Interviewer: The target is an acyl-CoA thioesterase from Eubacteriales: MRTLEEVKEFFQNDVYATGTTGIEILEARPGYAKVSLSIDERHMNAANRVMGAVYYTMADFAFAVANNYDMEEAVTVTLSSQISFLSAAKGNRLFAEARVLKEGYGTTFYTVEVMDELGTQIAMVSSSGYRMHRT

The starting antibody Fv, numbered sequentially along each chain, is: VH: QVQLQESGPGLVKPSETLSLTCAVSGYSINKDSRWGWIRQPPGKGLEWIGSIYLTEFAYYNPSLKSRVTISVDTSKNQFSLKLSSVTAADTAVYYCAGSRFGEGPFANWGQGTLVTVSS VL: QSVLTQPPSVSAAPGQKVTISCSGSSSVKLSSLFSWYQQLPGTAPKKLIYDNKYRPSGIPDRFSGSKSGTSATLGITGLQTGDEADYYCGTDLTFGRWVFGGGTKLEIK

Modelled complex:
Amino acid sequence: MRTLEEVKEFFQNDVYATGTTGIEILEARPGYAKVSLSIDERHMNAANRVMGAVYYTMADFAFAVANNYDMEEAVTVTLSSQISFLSAAKGNRLFAEARVLKEGYGTTFYTVEVMDELGTQIAMVSSSGYRMHRT
Amino acid sequence: QVQLQESGPGLVKPSETLSLTCAVSGYSINKDSRWGWIRQPPGKGLEWIGSIYLTEFAYYNPSLKSRVTISVDTSKNQFSLKLSSVTAADTAVYYCAGSRFGEGPFANWGQGTLVTVSS
Amino acid sequence: QSVLTQPPSVSAAPGQKVTISCSGSSSVKLSSLFSWYQQLPGTAPKKLIYDNKYRPSGIPDRFSGSKSGTSATLGITGLQTGDEADYYCGTDLTFGRWVFGGGTKLEIK
């Protein structure tokens, strides 16, 4: 089982998620991940609202962390995602929580919830992935 | 190994505030972990009181949330519970519990401390 | 009306197997992840199963977990007298909330 430091070291190479967007990993284990983000000016659109792409970036990163936490056997890539935007953020800190629904040899299916620290349900994401097994 | 130990008064008078501290050893409390309090009235089941994330974001059992505060003191490697306006119904064994990175929910528990609410 | 419902007790003989159910109410999601905790008499709870089916290090494989829909099941085979304990299921709800089931007392006869 990888340590928090090993997981953060690996995923810091996901520069768009961890650097540009500023997403932090809170929890990671097989089939589960939780990430967070402090909202700042980088995330705002011209109407002074959080861009929808920020929520998707958090959800896709959480999906990647949950699937690629320990990549000894395979690397998982996203095949498709559908995001439903349910409410605007009311707080200043976002969370995304990825949970596995089904795993097969070649495919995996997850849900990801996006919420703020106040409990606002901001977005729901359904994601599927392809497991590229190492030979 | 991670060890958790509850401390605080075993007897609290009605209407006063129950105050407990959990000392964590073998692991430094950090923003990547979840720590919480669970209680068990004598002869009854487990009741989750609340949890704290990122050392600052606390979530509470809705039935208790108006009376409960959980906080972290990272300099002492401790987290605490305050439960205000107690009654006899708050008599229970109080456990602290939490997890290191990757362990899943409530992997490590303290021994528990009995708190009795009585005149 | 608890969010997680468990039978109050189950019993079995040494060497047999038993299952303990945990039925989720409508507030439990299909994606919910269940944990199971053993509480031996006079002791603190100990985690047996997390994320529906995984065992922490040191938990023997005669303890197993499974999930169907919003319900979870703990299986124990090769029952030993030391397994006599209370067993609790638990899961995360929305907004960082947690819930335990009411507990099941396992009696070994």

Designer: Every structure and effect described here comes from a computed prediction of the complex, not from measurement.

Interviewer: What does Y50R do in the VL framework?

Designer: Predicted binding is greatly reduced. The tyrosine only grazes target M1 and R29, and with arginine the antibody has no reliable placement. A positive charge beside target R29 may be the problem.

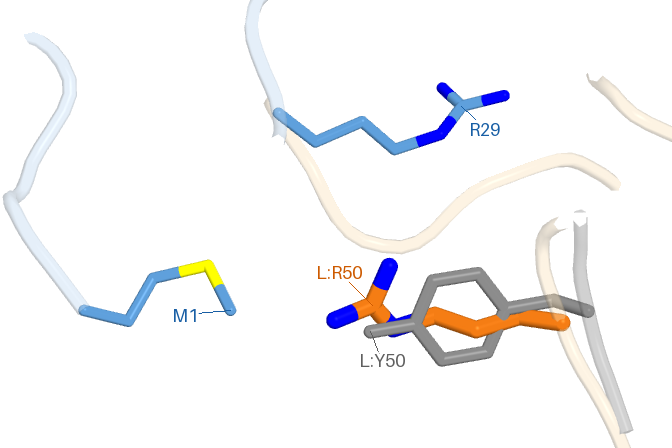
VL Y50R is overlaid on the baseline pose near target M1 and R29, with the old side chain gray, the new one orange and target residues blue. In every panel, a dashed line is a polar contact in that particular model; only those that persist from model to model count as bonds in the text.

Interviewer: And VH F101I, in CDR-H3?

Designer: The modelled interface deteriorates sharply. The phenylalanine rests against target T3, L4, V7, L26, E27, A28 and Y69, whereas the variant's position is uncertain. Isoleucine is also hydrophobic, so this patch probably needs the ring's size and flat shape.

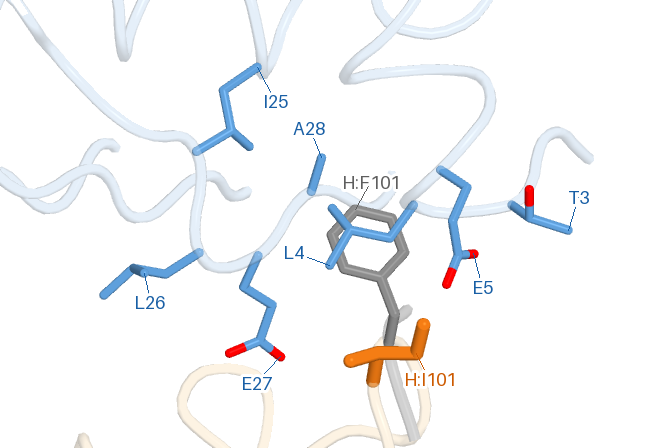
VH F101I is shown with target residues including T3, L4, L26 and A28.

Interviewer: What about VH F101R?

Designer: That too is computed to be strongly unfavorable. The ring's contacts give way to no dependable arrangement. Arginine has length, but it lacks an aromatic face and would bring charge into a largely nonpolar patch.

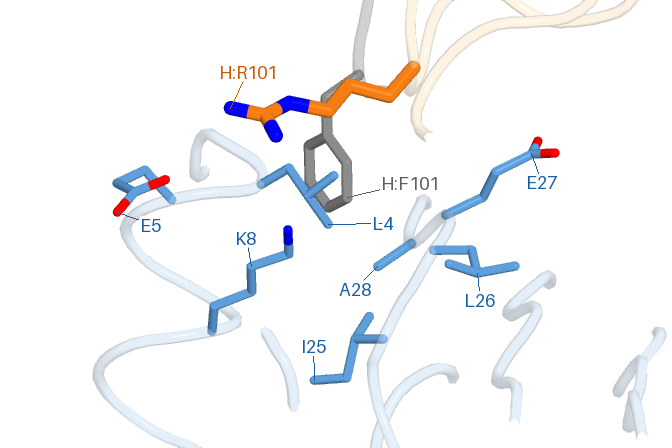
VH F101R appears with target residues including L4, K8, L26 and E27.

Interviewer: How does VH K31R fare in CDR-H1?

Designer: Predicted binding falls steeply. The lysine only brushes target L26, and the arginine variant cannot be placed with confidence. Charge is preserved, and so slight a contact does not explain the loss.

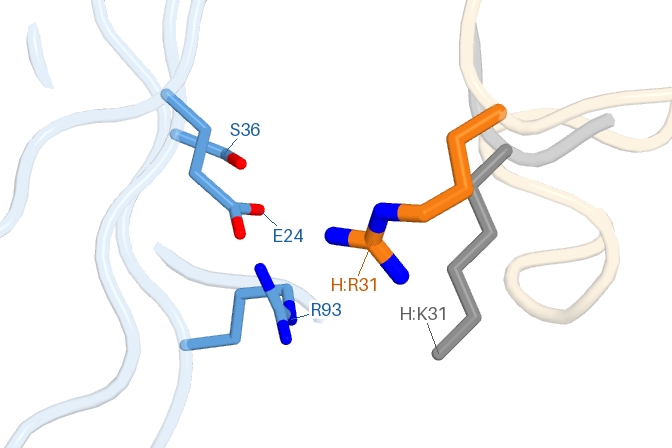
VH K31R is laid onto the baseline pose near target E24, S36 and R93.

Interviewer: What happens with VL D51L, in CDR-L2?

Designer: The modelled interface deteriorates greatly. The aspartate lies against target R29 and forms a salt bridge with it. Leucine cannot pair with that charge, which plausibly explains why no clear binding mode emerges.

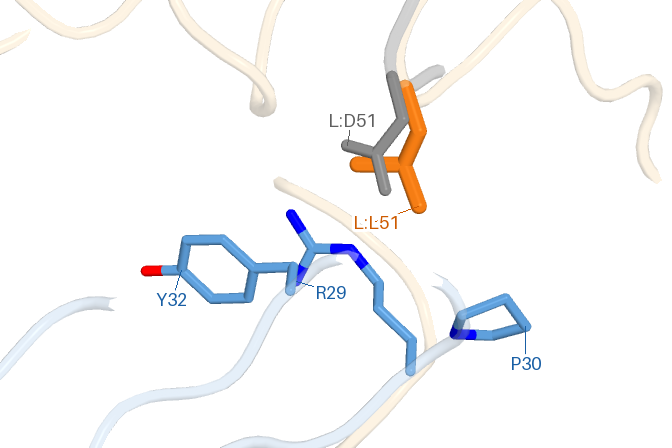
VL D51L is superimposed on the baseline pose beside target R29, P30 and Y32.

Interviewer: And VL S32R, in CDR-L1?

Designer: It is computed to be highly unfavorable. The serine lightly touches target R99, while the variant has no trustworthy pose. A long, positive side chain could crowd or repel that target arginine.

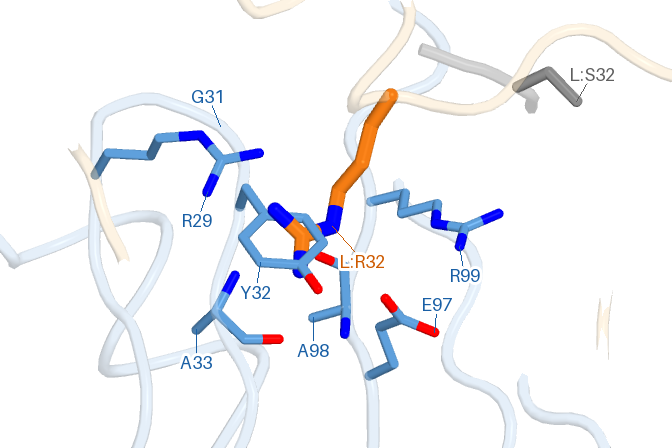
VL S32R is overlaid on the baseline pose near target residues including R29, Y32, E97 and R99.

Interviewer: What does VH D32M do in CDR-H1?

Designer: Predicted binding is reduced, though less severely. The aspartate contacts target L4 and makes a salt bridge with target K8. Methionine leaves the placement uncertain, perhaps because a nonpolar chain cannot replace the charge pair.

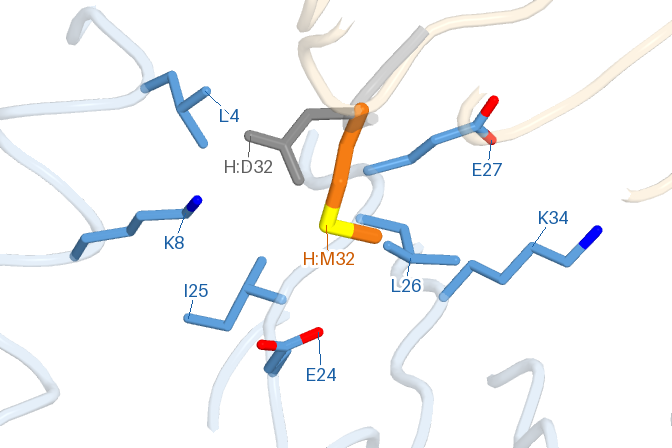
VH D32M is laid onto the baseline pose near target residues including L4, K8 and E27.

Interviewer: Suppose VH L54I, in CDR-H2, comes together with VL D51Q?

Designer: The modelled interface deteriorates markedly, with no convincing pose. In the baseline, VH L54 lies against target L26, R93 and F95, and VL D51 pairs with target R29. Glutamine removes that negative charge, as leucine does, while isoleucine branches differently from leucine. Either replacement, or both, could be responsible.

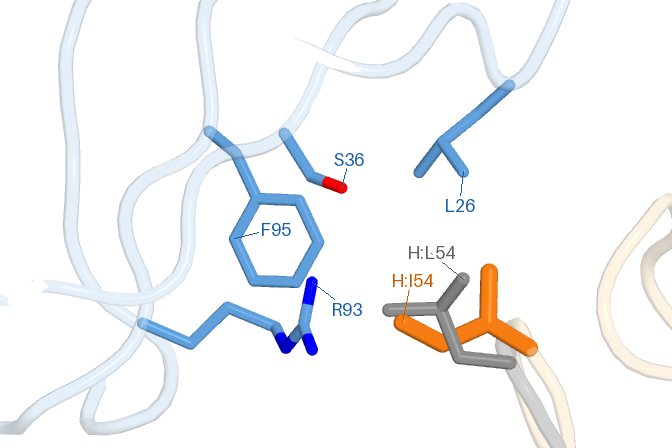
VH L54I is superimposed on the baseline pose with target L26, S36, R93 and F95.

Interviewer: How about VH F57G in CDR-H2 with VH G102I in CDR-H3?

Designer: Predicted binding is much reduced, and the new contacts cannot be trusted. VH F57 leans on target R93 and E117, and VH G102 skims target M1, A28 and R29. Removing the ring may cost packing, and enlarging the glycine may crowd the loop, but the effects cannot be separated. The starting design remains the baseline.

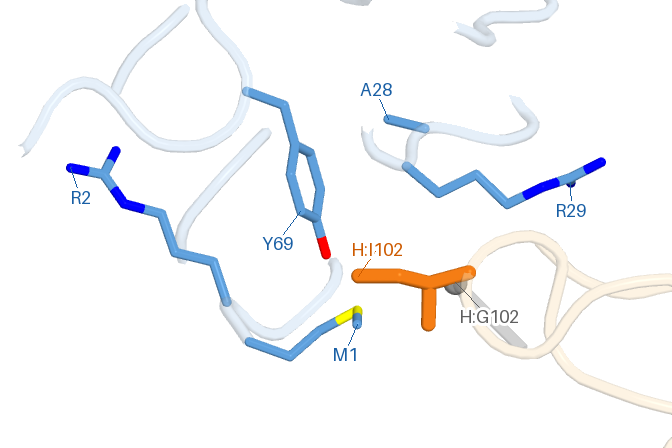
VH G102I is overlaid on the baseline pose near target M1, R2, A28, R29 and Y69.

Interviewer: What about VH R34Y in CDR-H1 with VL L30D in CDR-L1?

Designer: The pair is computed to be favorable, and both enter the baseline. VH R34 grazes target E27, whereas the tyrosine has no consistent target contact. VL position 30 brushes target L101 with either side chain, and VH L54 loses its packing against target R93. These contacts do not explain the gain, and neither replacement can be credited alone.

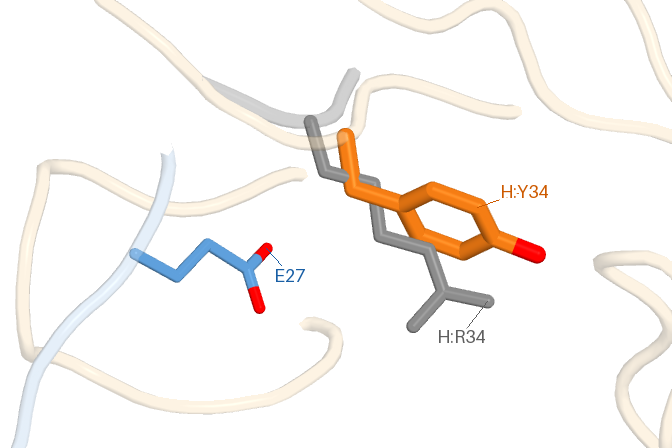
VH R34Y is shown with target E27.

Interviewer: And VL L33M, in CDR-L1?

Designer: Predicted binding is improved, so the methionine is carried forward. Leucine rests on target Y32, and methionine keeps that contact while also reaching target R99. Its longer, flexible chain probably fits along the nonpolar part of that arginine.

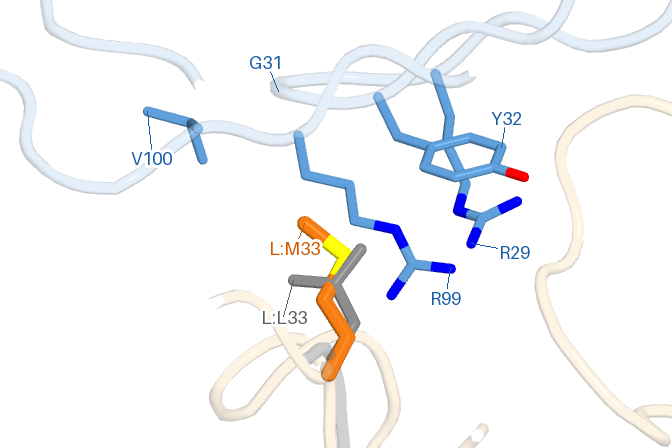
VL L33M appears with target residues including Y32 and R99.

Interviewer: What does VH T55G do in CDR-H2?

Designer: Predicted binding is essentially unchanged, and the baseline keeps threonine. Neither residue makes steady contact with the target, which may explain the tolerance. The neighboring VH L54 loses its contact with target F95 at no evident net cost.

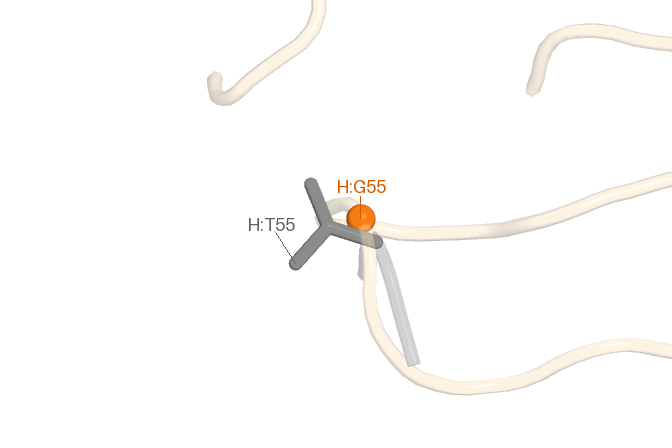
VH T55G is shown with no target residue close enough to draw.

Interviewer: How does VH Y53L fare in the same loop?

Designer: The modelled interface improves, and this variant becomes the baseline. The tyrosine sits against target L26, K34 and F95 and hydrogen bonds to target E27. Leucine retains only the contact with target F95, while VL Y50 now settles against target R29. The smaller side chain may let the antibody seat better overall, since the local losses alone would not suggest a gain.

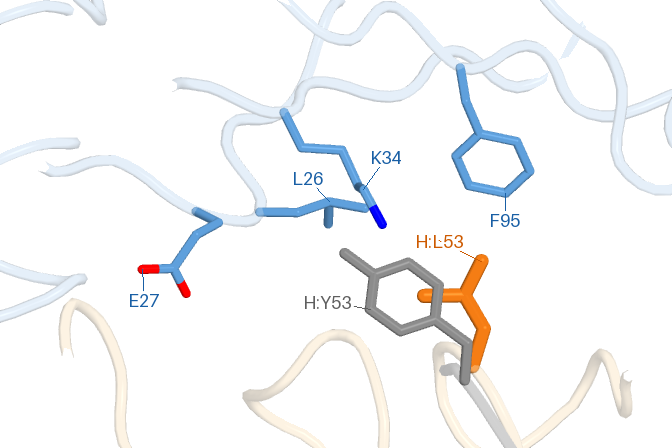
VH Y53L is shown with target L26, E27, K34 and F95.

Interviewer: And next door, VH L54E?

Designer: It is computed to be strongly unfavorable, so leucine stays. That leucine covers target L26 and F95, and with glutamate no reliable complex emerges. Burying a carboxylate against those hydrophobic side chains is probably costly.

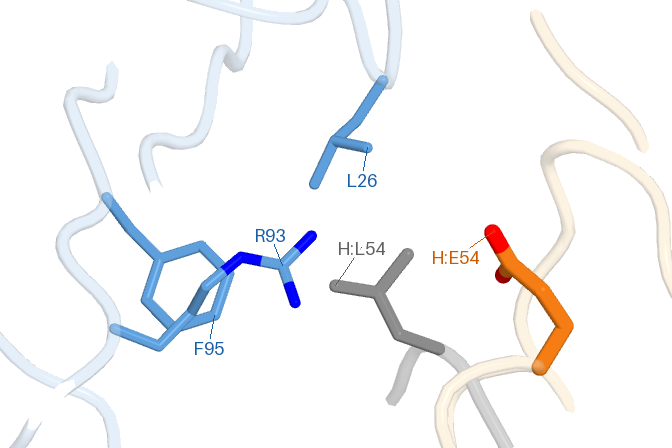
VH L54E is laid onto the baseline pose near target L26, R93 and F95.

Interviewer: What happens with VL K29H, in CDR-L1?

Designer: Predicted binding is reduced, and lysine is retained. It lies against target E113 and forms a salt bridge there, whereas the shorter, mostly neutral histidine holds no lasting contact. VL S31 gains packing against target R99 and a hydrogen bond to target T111. That apparently fails to compensate, as VH G102 also loses its backbone hydrogen bond to target E27 and VL Y50 its packing against target R29.

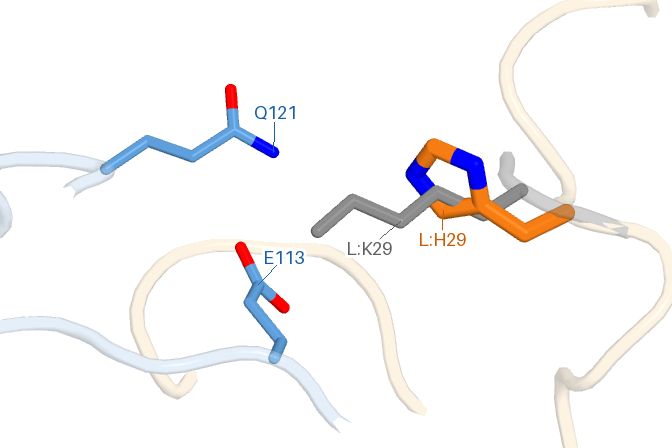
VL K29H appears with target E113 and Q121.

Interviewer: Which design comes out best overall?

Designer: The one carrying VH R34Y, VH Y53L, VL L30D and VL L33M. Its predicted binding is greatly improved over the start, and its interface is modelled with confidence. The sequence is: VH: QVQLQESGPGLVKPSETLSLTCAVSGYSINKDSYWGWIRQPPGKGLEWIGSILLTEFAYYNPSLKSRVTISVDTSKNQFSLKLSSVTAADTAVYYCAGSRFGEGPFANWGQGTLVTVSS VL: QSVLTQPPSVSAAPGQKVTISCSGSSSVKDSSMFSWYQQLPGTAPKKLIYDNKYRPSGIPDRFSGSKSGTSATLGITGLQTGDEADYYCGTDLTFGRWVFGGGTKLEIK

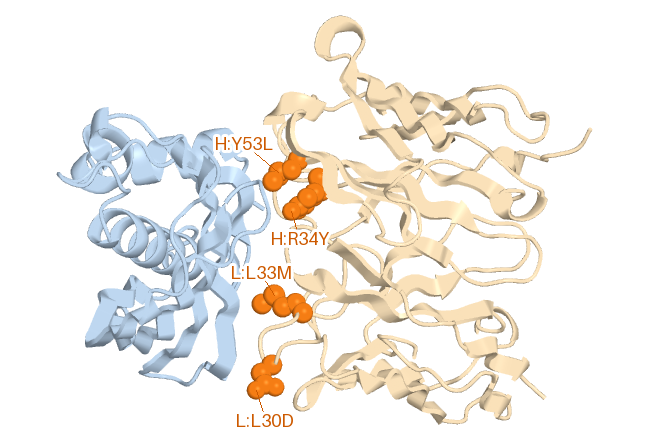
The whole final complex shows the target in pale blue and the binder in pale orange, with side chains that differ from the start as orange spheres.

Interviewer: What does this target want from a binder?

Designer: The predictions favor hydrophobic packing from VH and charge pairing from VL. The aromatic VH F101 covers the target patch around L4, V7 and L26, where neither isoleucine nor arginine substitutes. Leucines at VH 53 and 54 join VH F57 around target F95. Hydrogen bonds link VH Y59 to the backbone of target E117, and the backbone of VH G102 to target E27.

In VL, they favor a negative D51 and an aromatic Y50 against target R29, a positive K29 opposite target E113, and a flexible M33, which in the final model rests on target R99 and no longer on Y32. That model also pairs VL D92 with target R99 and VH K31 with target E5. VH D32 ends up near the like charge of target E27 without its original salt bridge, so its role is less certain.

The predictions argue against adding arginines beside target R29 or R99, putting charge at VH 54 or 101, and giving up the VL salt bridges to target R29 and E113. Even a conservative replacement such as VH K31R can be computed to be costly, while VH position 53 favors the smaller leucine despite its fewer direct contacts.